The binder covers a mostly helical face of its target, where exposed hydrophobic side chains lie among charged ones and a short loop joins two helices. The target is the cytotoxic translational repressor of a toxin-antitoxin stability system from the DPANN group, and the binder is an antibody Fv. Every structure here, and every gain, loss or tie, is estimated by computation rather than measured.

Target: MRIFFTKTSEKQISKLNLRFQDKILKTLEKFEIGEKVDLKKLKGKSDEYRIRVGGYRVILSIKDKDFLVTDVGKRENIYLIFL

Starting design: VH: EVQLQQSGAELVKPGASVKLSCKASGYTFTDYSMHWVKQRPGRGLEWIGRIVIHLNFIKYNEKFKSKATLTVDKPSSTAYMQLSSLTSEDSAVYYCARIDLDEDEFDEYWGQGTTLTVSS VL: QAVVTQESALTTSPGETVTLTCRSSTGAVIGPDDVNWVQEKPDHLFTGLIGGANNRAPGVPARFSGSLIGNKAALTITGAQTEDEAIYFCALNYGSQEVFGGGTKLTVL

Predicted starting complex, target first:
Amino acid sequence: MRIFFTKTSEKQISKLNLRFQDKILKTLEKFEIGEKVDLKKLKGKSDEYRIRVGGYRVILSIKDKDFLVTDVGKRENIYLIFL
Amino acid sequence: EVQLQQSGAELVKPGASVKLSCKASGYTFTDYSMHWVKQRPGRGLEWIGRIVIHLNFIKYNEKFKSKATLTVDKPSSTAYMQLSSLTSEDSAVYYCARIDLDEDEFDEYWGQGTTLTVSS
Amino acid sequence: QAVVTQESALTTSPGETVTLTCRSSTGAVIGPDDVNWVQEKPDHLFTGLIGGANNRAPGVPARFSGSLIGNKAALTITGAQTEDEAIYFCALNYGSQEVFGGGTKLTVL
């Protein structure tokens, strides 16, 4: 299982405070090796998931049995993606 | 014991490239990020960038984006920084550092530095 | 683009309390995820001290403490010792990059 990033999610992560970048990426490393993370399946979209990392949310979708990080944002802002 | 062992001093000509190394020991290399820092006398410290090793996710200081290239060799637990198109402004001591800041914990380990001299 | 400002030099005496400061030229508030402090001793010996507001690295003496006040971070040495003579850098995370201050040379006489 491998994690990939869209250009959008790479830019979103790269704009964060560097410490938050590290925290998000370390949580994704844990997820990749099967460790427990705060994961939920999203309603209304097939094969989309959310990982909670502090005040941030990481949106992933399944692509060929790999996970594609599509969006990263603050909890308050991530709801705008679903509107 | 965490140790970061950097490669030896380099004397190079302008226009060349150089690849500096940082070998980590005493911890699981891929579990942490690696930072690179430049120090010139009287000019303090400049952050070059950080690589998140496991995911190969790199953030550069915009000043160094076209100068530095960060890579790793996971089997040898070694981080690399290549500096290209060298000028006298690149003469400095370069450090690798493992910096871990969590909400309740902080750790920071530095290599001993590599002196680079660019001279004609 | 932000400039991180520190005192260029401070002098203290053994047993005294000294406070080193660190601020961003933008006037932005410094949060607990934005700052860390590092000590440089001869020759090029760097040791992390404080991360965030007041998280001491392992082995750092309790006389070192950090605090955050608005757009300033402070490193306080309560009961300075002669071995504390060093250069102290703060690093601020500004946007998505680290920016170091110019460093404070602390002399303990």

Numbering runs sequentially along each chain. Binder residues are marked heavy or light, and all others belong to the target. At the outset, heavy CDR-H2 lies against Phe5, Ile13 and Leu25, while light CDR-L1 and CDR-L3 meet the stretch from Ser14 to Arg19. Each mutant is compared with the working design, the best one so far.

With light Asp33Tyr, predicted binding improves. The aspartate in CDR-L1 only rests against Arg19. The tyrosine keeps that contact, reaches Phe20 and makes a backbone hydrogen bond to Asn17. Its broad ring probably suits both the long arginine side chain and the neighboring aromatic. This mutant becomes the working design.

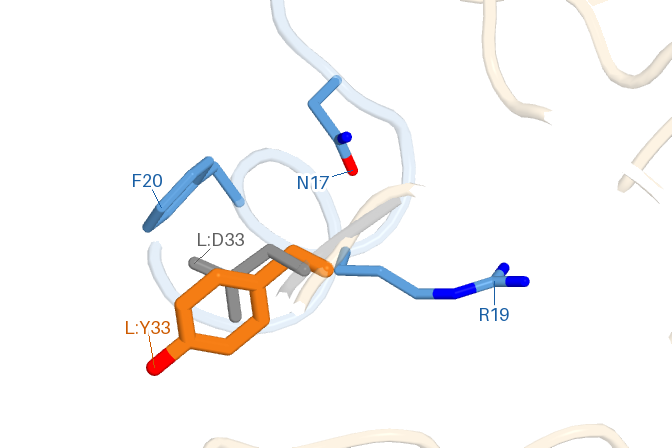
Light Asp33Tyr beside the target's Asn17, Arg19 and Phe20, with the old side chain gray, the new one orange and target residues blue. The close-ups each come from a single predicted structure, whose polar contacts are dashed; the text goes by what most predictions agree on, which may be fewer bonds.

Honestly, the heavy Ser33Leu and Ile99Phe mutant looks like a step backward in the model. The leucine touches Asp22 but cannot hydrogen-bond to it as the serine does, while the phenylalanine turns a glancing contact with Arg19 into a fuller one. Light Tyr33 also loses Phe20. Placing a hydrocarbon against a carboxylate may be costly, though the swaps cannot be judged separately.

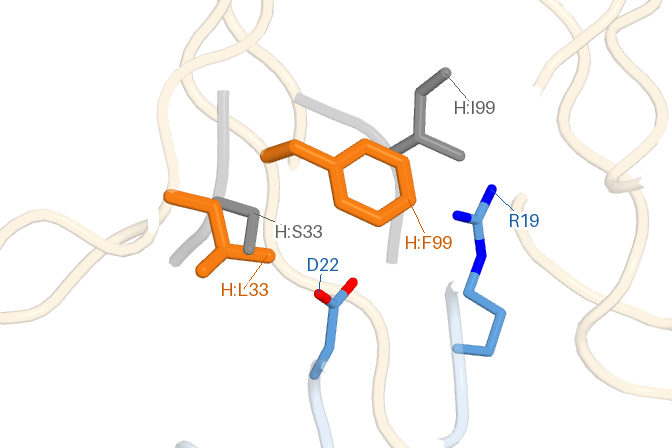
Heavy Ser33Leu and Ile99Phe with Arg19 and Asp22.

If heavy Phe57Thr with light Ser96Asn is tested, it is expected to come out far behind the working design. The model finds no reliable placement for it. Heavy Phe57 normally lies against Glu10, Ile13 and Leu25, and threonine is probably too small to cover that patch. Light Ser96 hydrogen-bonds to the Ser14 backbone and touches Lys15, so a larger residue there could also be responsible.

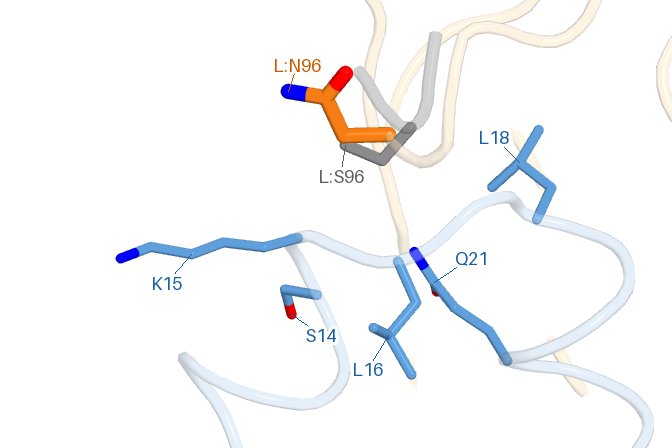
Light Ser96Asn, overlaid on the earlier design's pose, near Ser14, Lys15, Leu16, Leu18 and Gln21.

With heavy His54Leu, Leu55Glu and Ile99Val, predicted binding weakens sharply. Again the pose is uncertain, so only the old contacts offer clues. Leucine cannot reproduce the hydrogen bond from heavy His54 to Glu32, and a glutamate at heavy 55 would bring negative charge against Leu25 and Glu29. Heavy Ile99 only grazes Arg19, making it a less obvious suspect.

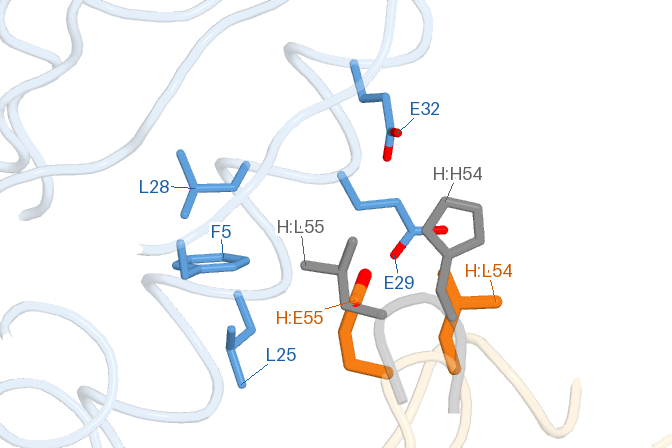
Heavy Leu55Glu and His54Leu with Phe5, Leu25, Leu28, Glu29 and Glu32.

Honestly, the heavy Asp31Trp, His35Tyr and Ile99Tyr mutant looks like a long step backward in predicted binding. The tryptophan gives up a salt bridge to Lys26 and merely brushes Glu29. Heavy Tyr35 finds no lasting partner, whereas the histidine lightly touches Leu18 and Arg19. Heavy Tyr99 does gain a hydrogen bond to Arg19, but so much added bulk may be hard to accommodate.

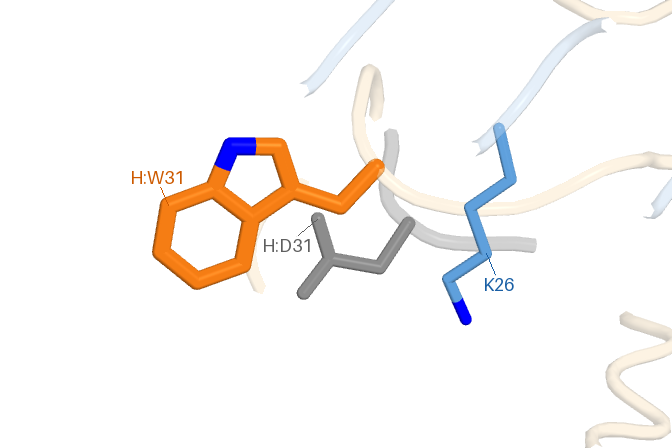
Heavy Asp31Trp near Lys26.

If heavy His54Leu with light Ser96Ile is tested, it should land far behind the working design, according to the model. No trustworthy pose emerges. Both swaps remove hydrogen-bonding side chains, one facing Glu32 and the other the Ser14 backbone. Each position has now figured in two large losses, but never alone.

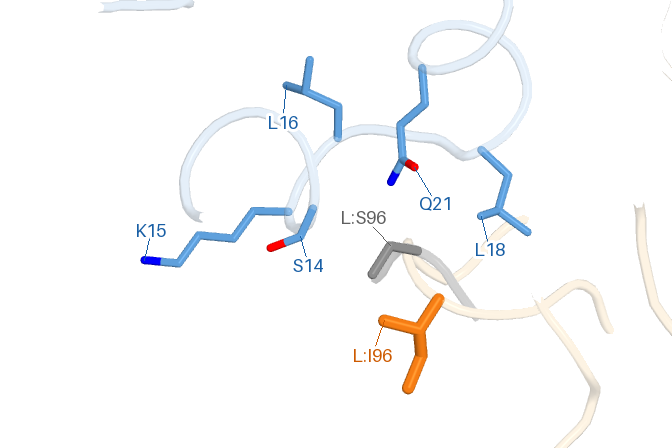
Light Ser96Ile near Ser14, Lys15, Leu16, Leu18 and Gln21.

With heavy Ser33Lys and Arg50Leu, computed binding falls steeply. Heavy Arg50 normally hydrogen-bonds to Gln21 and forms a salt bridge with Asp22, and leucine can do neither. A lysine replacing the serine that bonds to Asp22 might seem a substitute, but the complex has no dependable pose. The position of the charge probably matters as well as its sign.

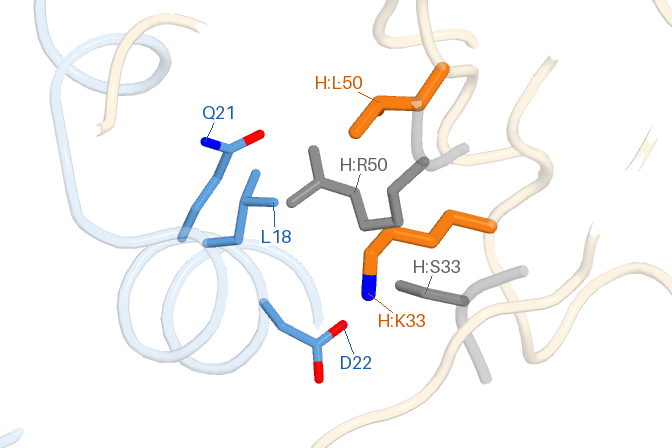
Heavy Arg50Leu and Ser33Lys with Leu18, Gln21 and Asp22.

Honestly, the mutant combining heavy Val52His, light Asn36Glu and light Asn93Tyr looks like a setback in the prediction. The histidine meets Leu25, as the valine does, and the glutamate loses the asparagine's faint contact with Arg19. Light Tyr93 bonds to Asn17 through the backbone and leans on Arg19 instead of Asn17, while light Tyr33 loses Phe20. Crowding around Arg19 is one possible explanation.

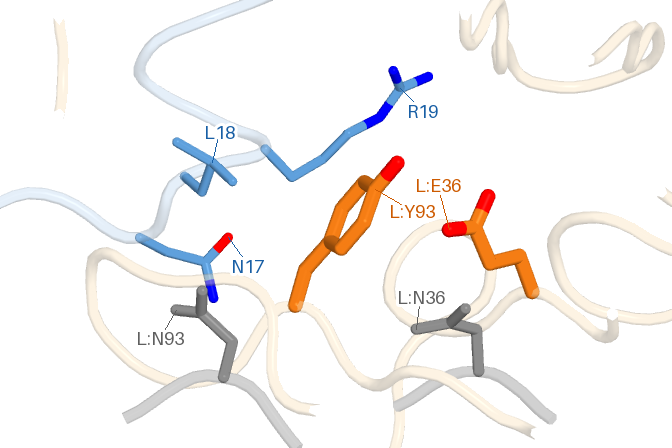
Light Asn93Tyr and Asn36Glu with Asn17, Leu18 and Arg19.

If light Asn93Asp, Ser96Gly and Glu98Leu are tested together, they are predicted to come out ahead of the working design. Light Asp93 still touches Asn17, but now also contacts Leu18 and hydrogen-bonds to its backbone. Light Gly96 trades the serine's bond to Ser14 for a backbone-to-backbone bond with Leu16. Light Leu98 gives up a salt bridge with Arg19 to lie against Leu18, and light Gly95 gains a backbone bond to Asn17. CDR-L3 seems to fit the target's loop more closely, though no single swap can take the credit. All three are carried forward.

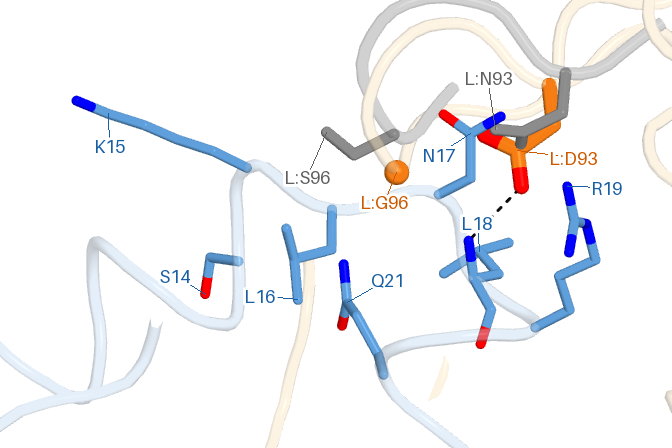
Light Ser96Gly and Asn93Asp along Ser14, Lys15, Leu16, Asn17, Leu18, Arg19 and Gln21.

With light Asp93Glu, predicted binding weakens. The glutamate keeps the bond to the Leu18 backbone and adds both a salt bridge and a hydrogen bond with Arg19. However, light Gly95 and Gly96 lose their backbone bonds to Asn17 and Leu16. The charge is unchanged, so the extra methylene probably pushes CDR-L3 out of register. A new salt bridge need not repay what it displaces.

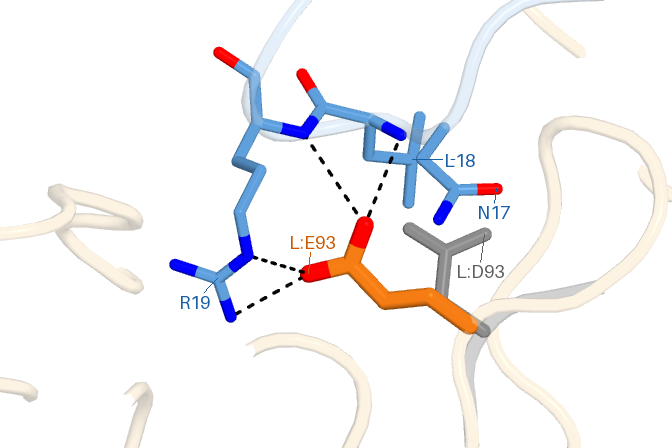
Light Asp93Glu with Asn17, Leu18 and Arg19.

Honestly, the light Gly95Asp and Leu98Thr mutant looks like a major step backward in the model. The aspartate loses the glycine's bond to Asn17 and only skims the loop. The threonine hardly reaches Leu18, and heavy Leu101 loses that residue too. Heavy Glu103 gains a salt bridge to Arg19, which apparently cannot offset the looser hold on the loop and Leu18.

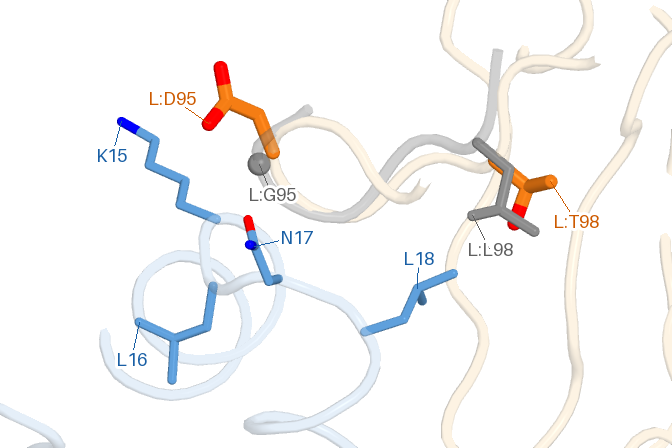
Light Gly95Asp and Leu98Thr with Lys15, Leu16, Asn17 and Leu18.

If heavy Val52Ala with Leu101Phe is tested, it should, by prediction, finish ahead of the working design. The alanine retains only a faint contact with Leu25, and the phenylalanine covers Leu18 and Arg19 just as the leucine does. These contacts do not explain the gain. Both swaps join the working design.

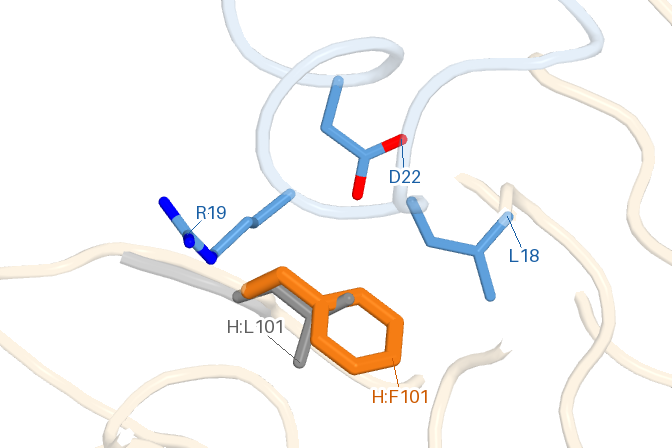
Heavy Leu101Phe with Leu18, Arg19 and Asp22.

With heavy Asp104Tyr, predicted binding holds steady. Neither side chain makes lasting contact with the target, which probably explains why such a large chemical change matters so little. The working design keeps its aspartate.

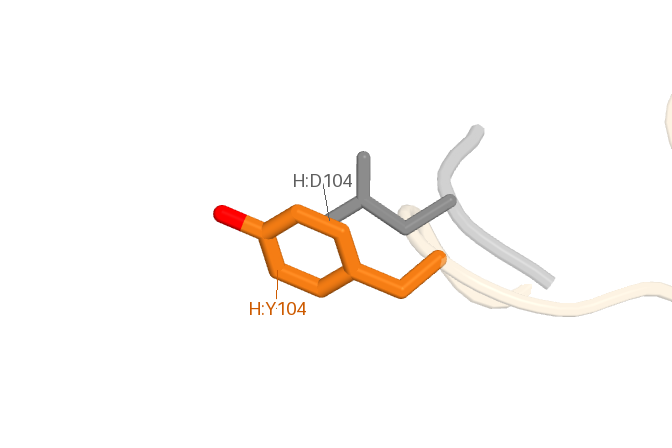
Heavy Asp104Tyr, with no target residue close enough to be drawn.

Honestly, the heavy Phe101Leu and light Gly95Val mutant looks like a wash in the model. The leucine still covers Leu18 and Arg19, and the valine preserves the backbone bond to Asn17. Light Leu98 slips off Leu18, while light Asp93 gains bonds to Asn17 and Arg19. Glycine therefore seems dispensable at light 95 when the backbone bond survives. Neither swap is kept.

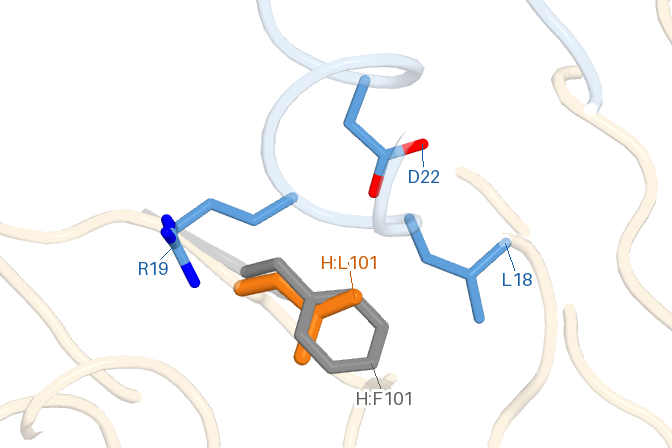
Heavy Phe101Leu with Leu18, Arg19 and Asp22.

If heavy Phe101Ala is tested, it is expected to come out level with the working design. The alanine loses Leu18 but still touches Arg19, and light Asp34 picks up contact with Asn17. The ring thus seems to contribute little, suggesting that the earlier gain owes more to heavy Val52Ala, although that swap is never tried alone. The working design is unchanged.

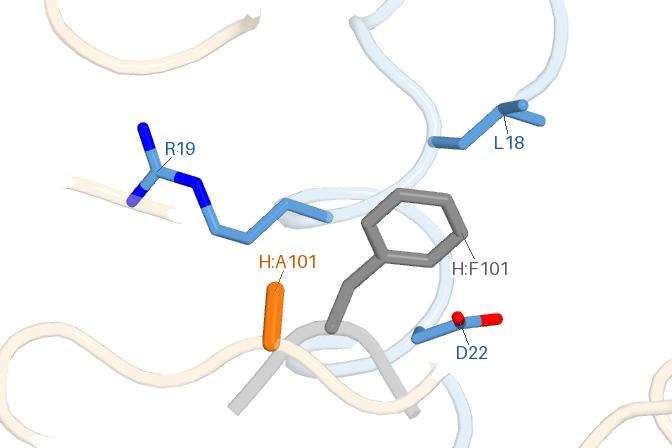
Heavy Phe101Ala with Leu18, Arg19 and Asp22.

The best design overall carries heavy Val52Ala and Leu101Phe with light Asp33Tyr, Asn93Asp, Ser96Gly and Glu98Leu. It is predicted to bind far better than the starting design, with a confidently modelled interface.

Final design: VH: EVQLQQSGAELVKPGASVKLSCKASGYTFTDYSMHWVKQRPGRGLEWIGRIAIHLNFIKYNEKFKSKATLTVDKPSSTAYMQLSSLTSEDSAVYYCARIDFDEDEFDEYWGQGTTLTVSS VL: QAVVTQESALTTSPGETVTLTCRSSTGAVIGPYDVNWVQEKPDHLFTGLIGGANNRAPGVPARFSGSLIGNKAALTITGAQTEDEAIYFCALDYGGQLVFGGGTKLTVL

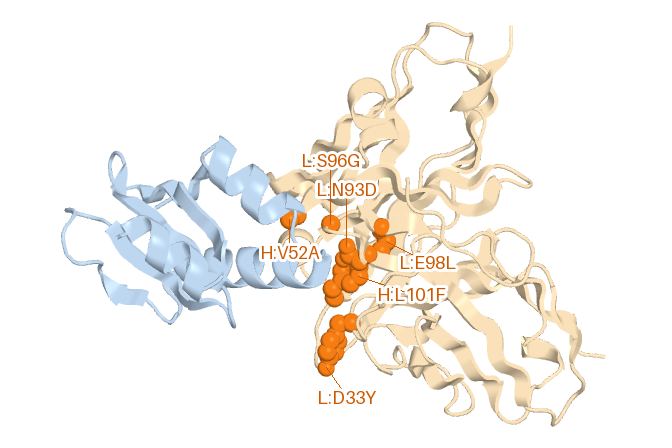
The whole final complex, with the target pale blue, the binder pale orange and side chains that differ from the start shown as orange spheres.

The predictions favor a close fit to the target's Leu16 to Arg19 stretch. That means tyrosine at light 33 against Arg19, a short aspartate at light 93, and backbone hydrogen bonds from light 95 and 96. Glycine at light 96 and leucine at light 98, beside Leu18, are favored as part of that set. On the heavy chain, the favored designs keep Arg50 for Gln21 and Asp22, His54 for Glu32, and hydrophobic Leu55 and Phe57 over the patch around Leu25, although evidence for these comes only from combined swaps. A small residue appears to suit heavy 52, while heavy 101 and 104 are tolerant. The predictions discourage lengthening light 93 and, less certainly, enlarging light 96, adding bulk at heavy 33 or 99, or placing an acid at heavy 55 or light 95.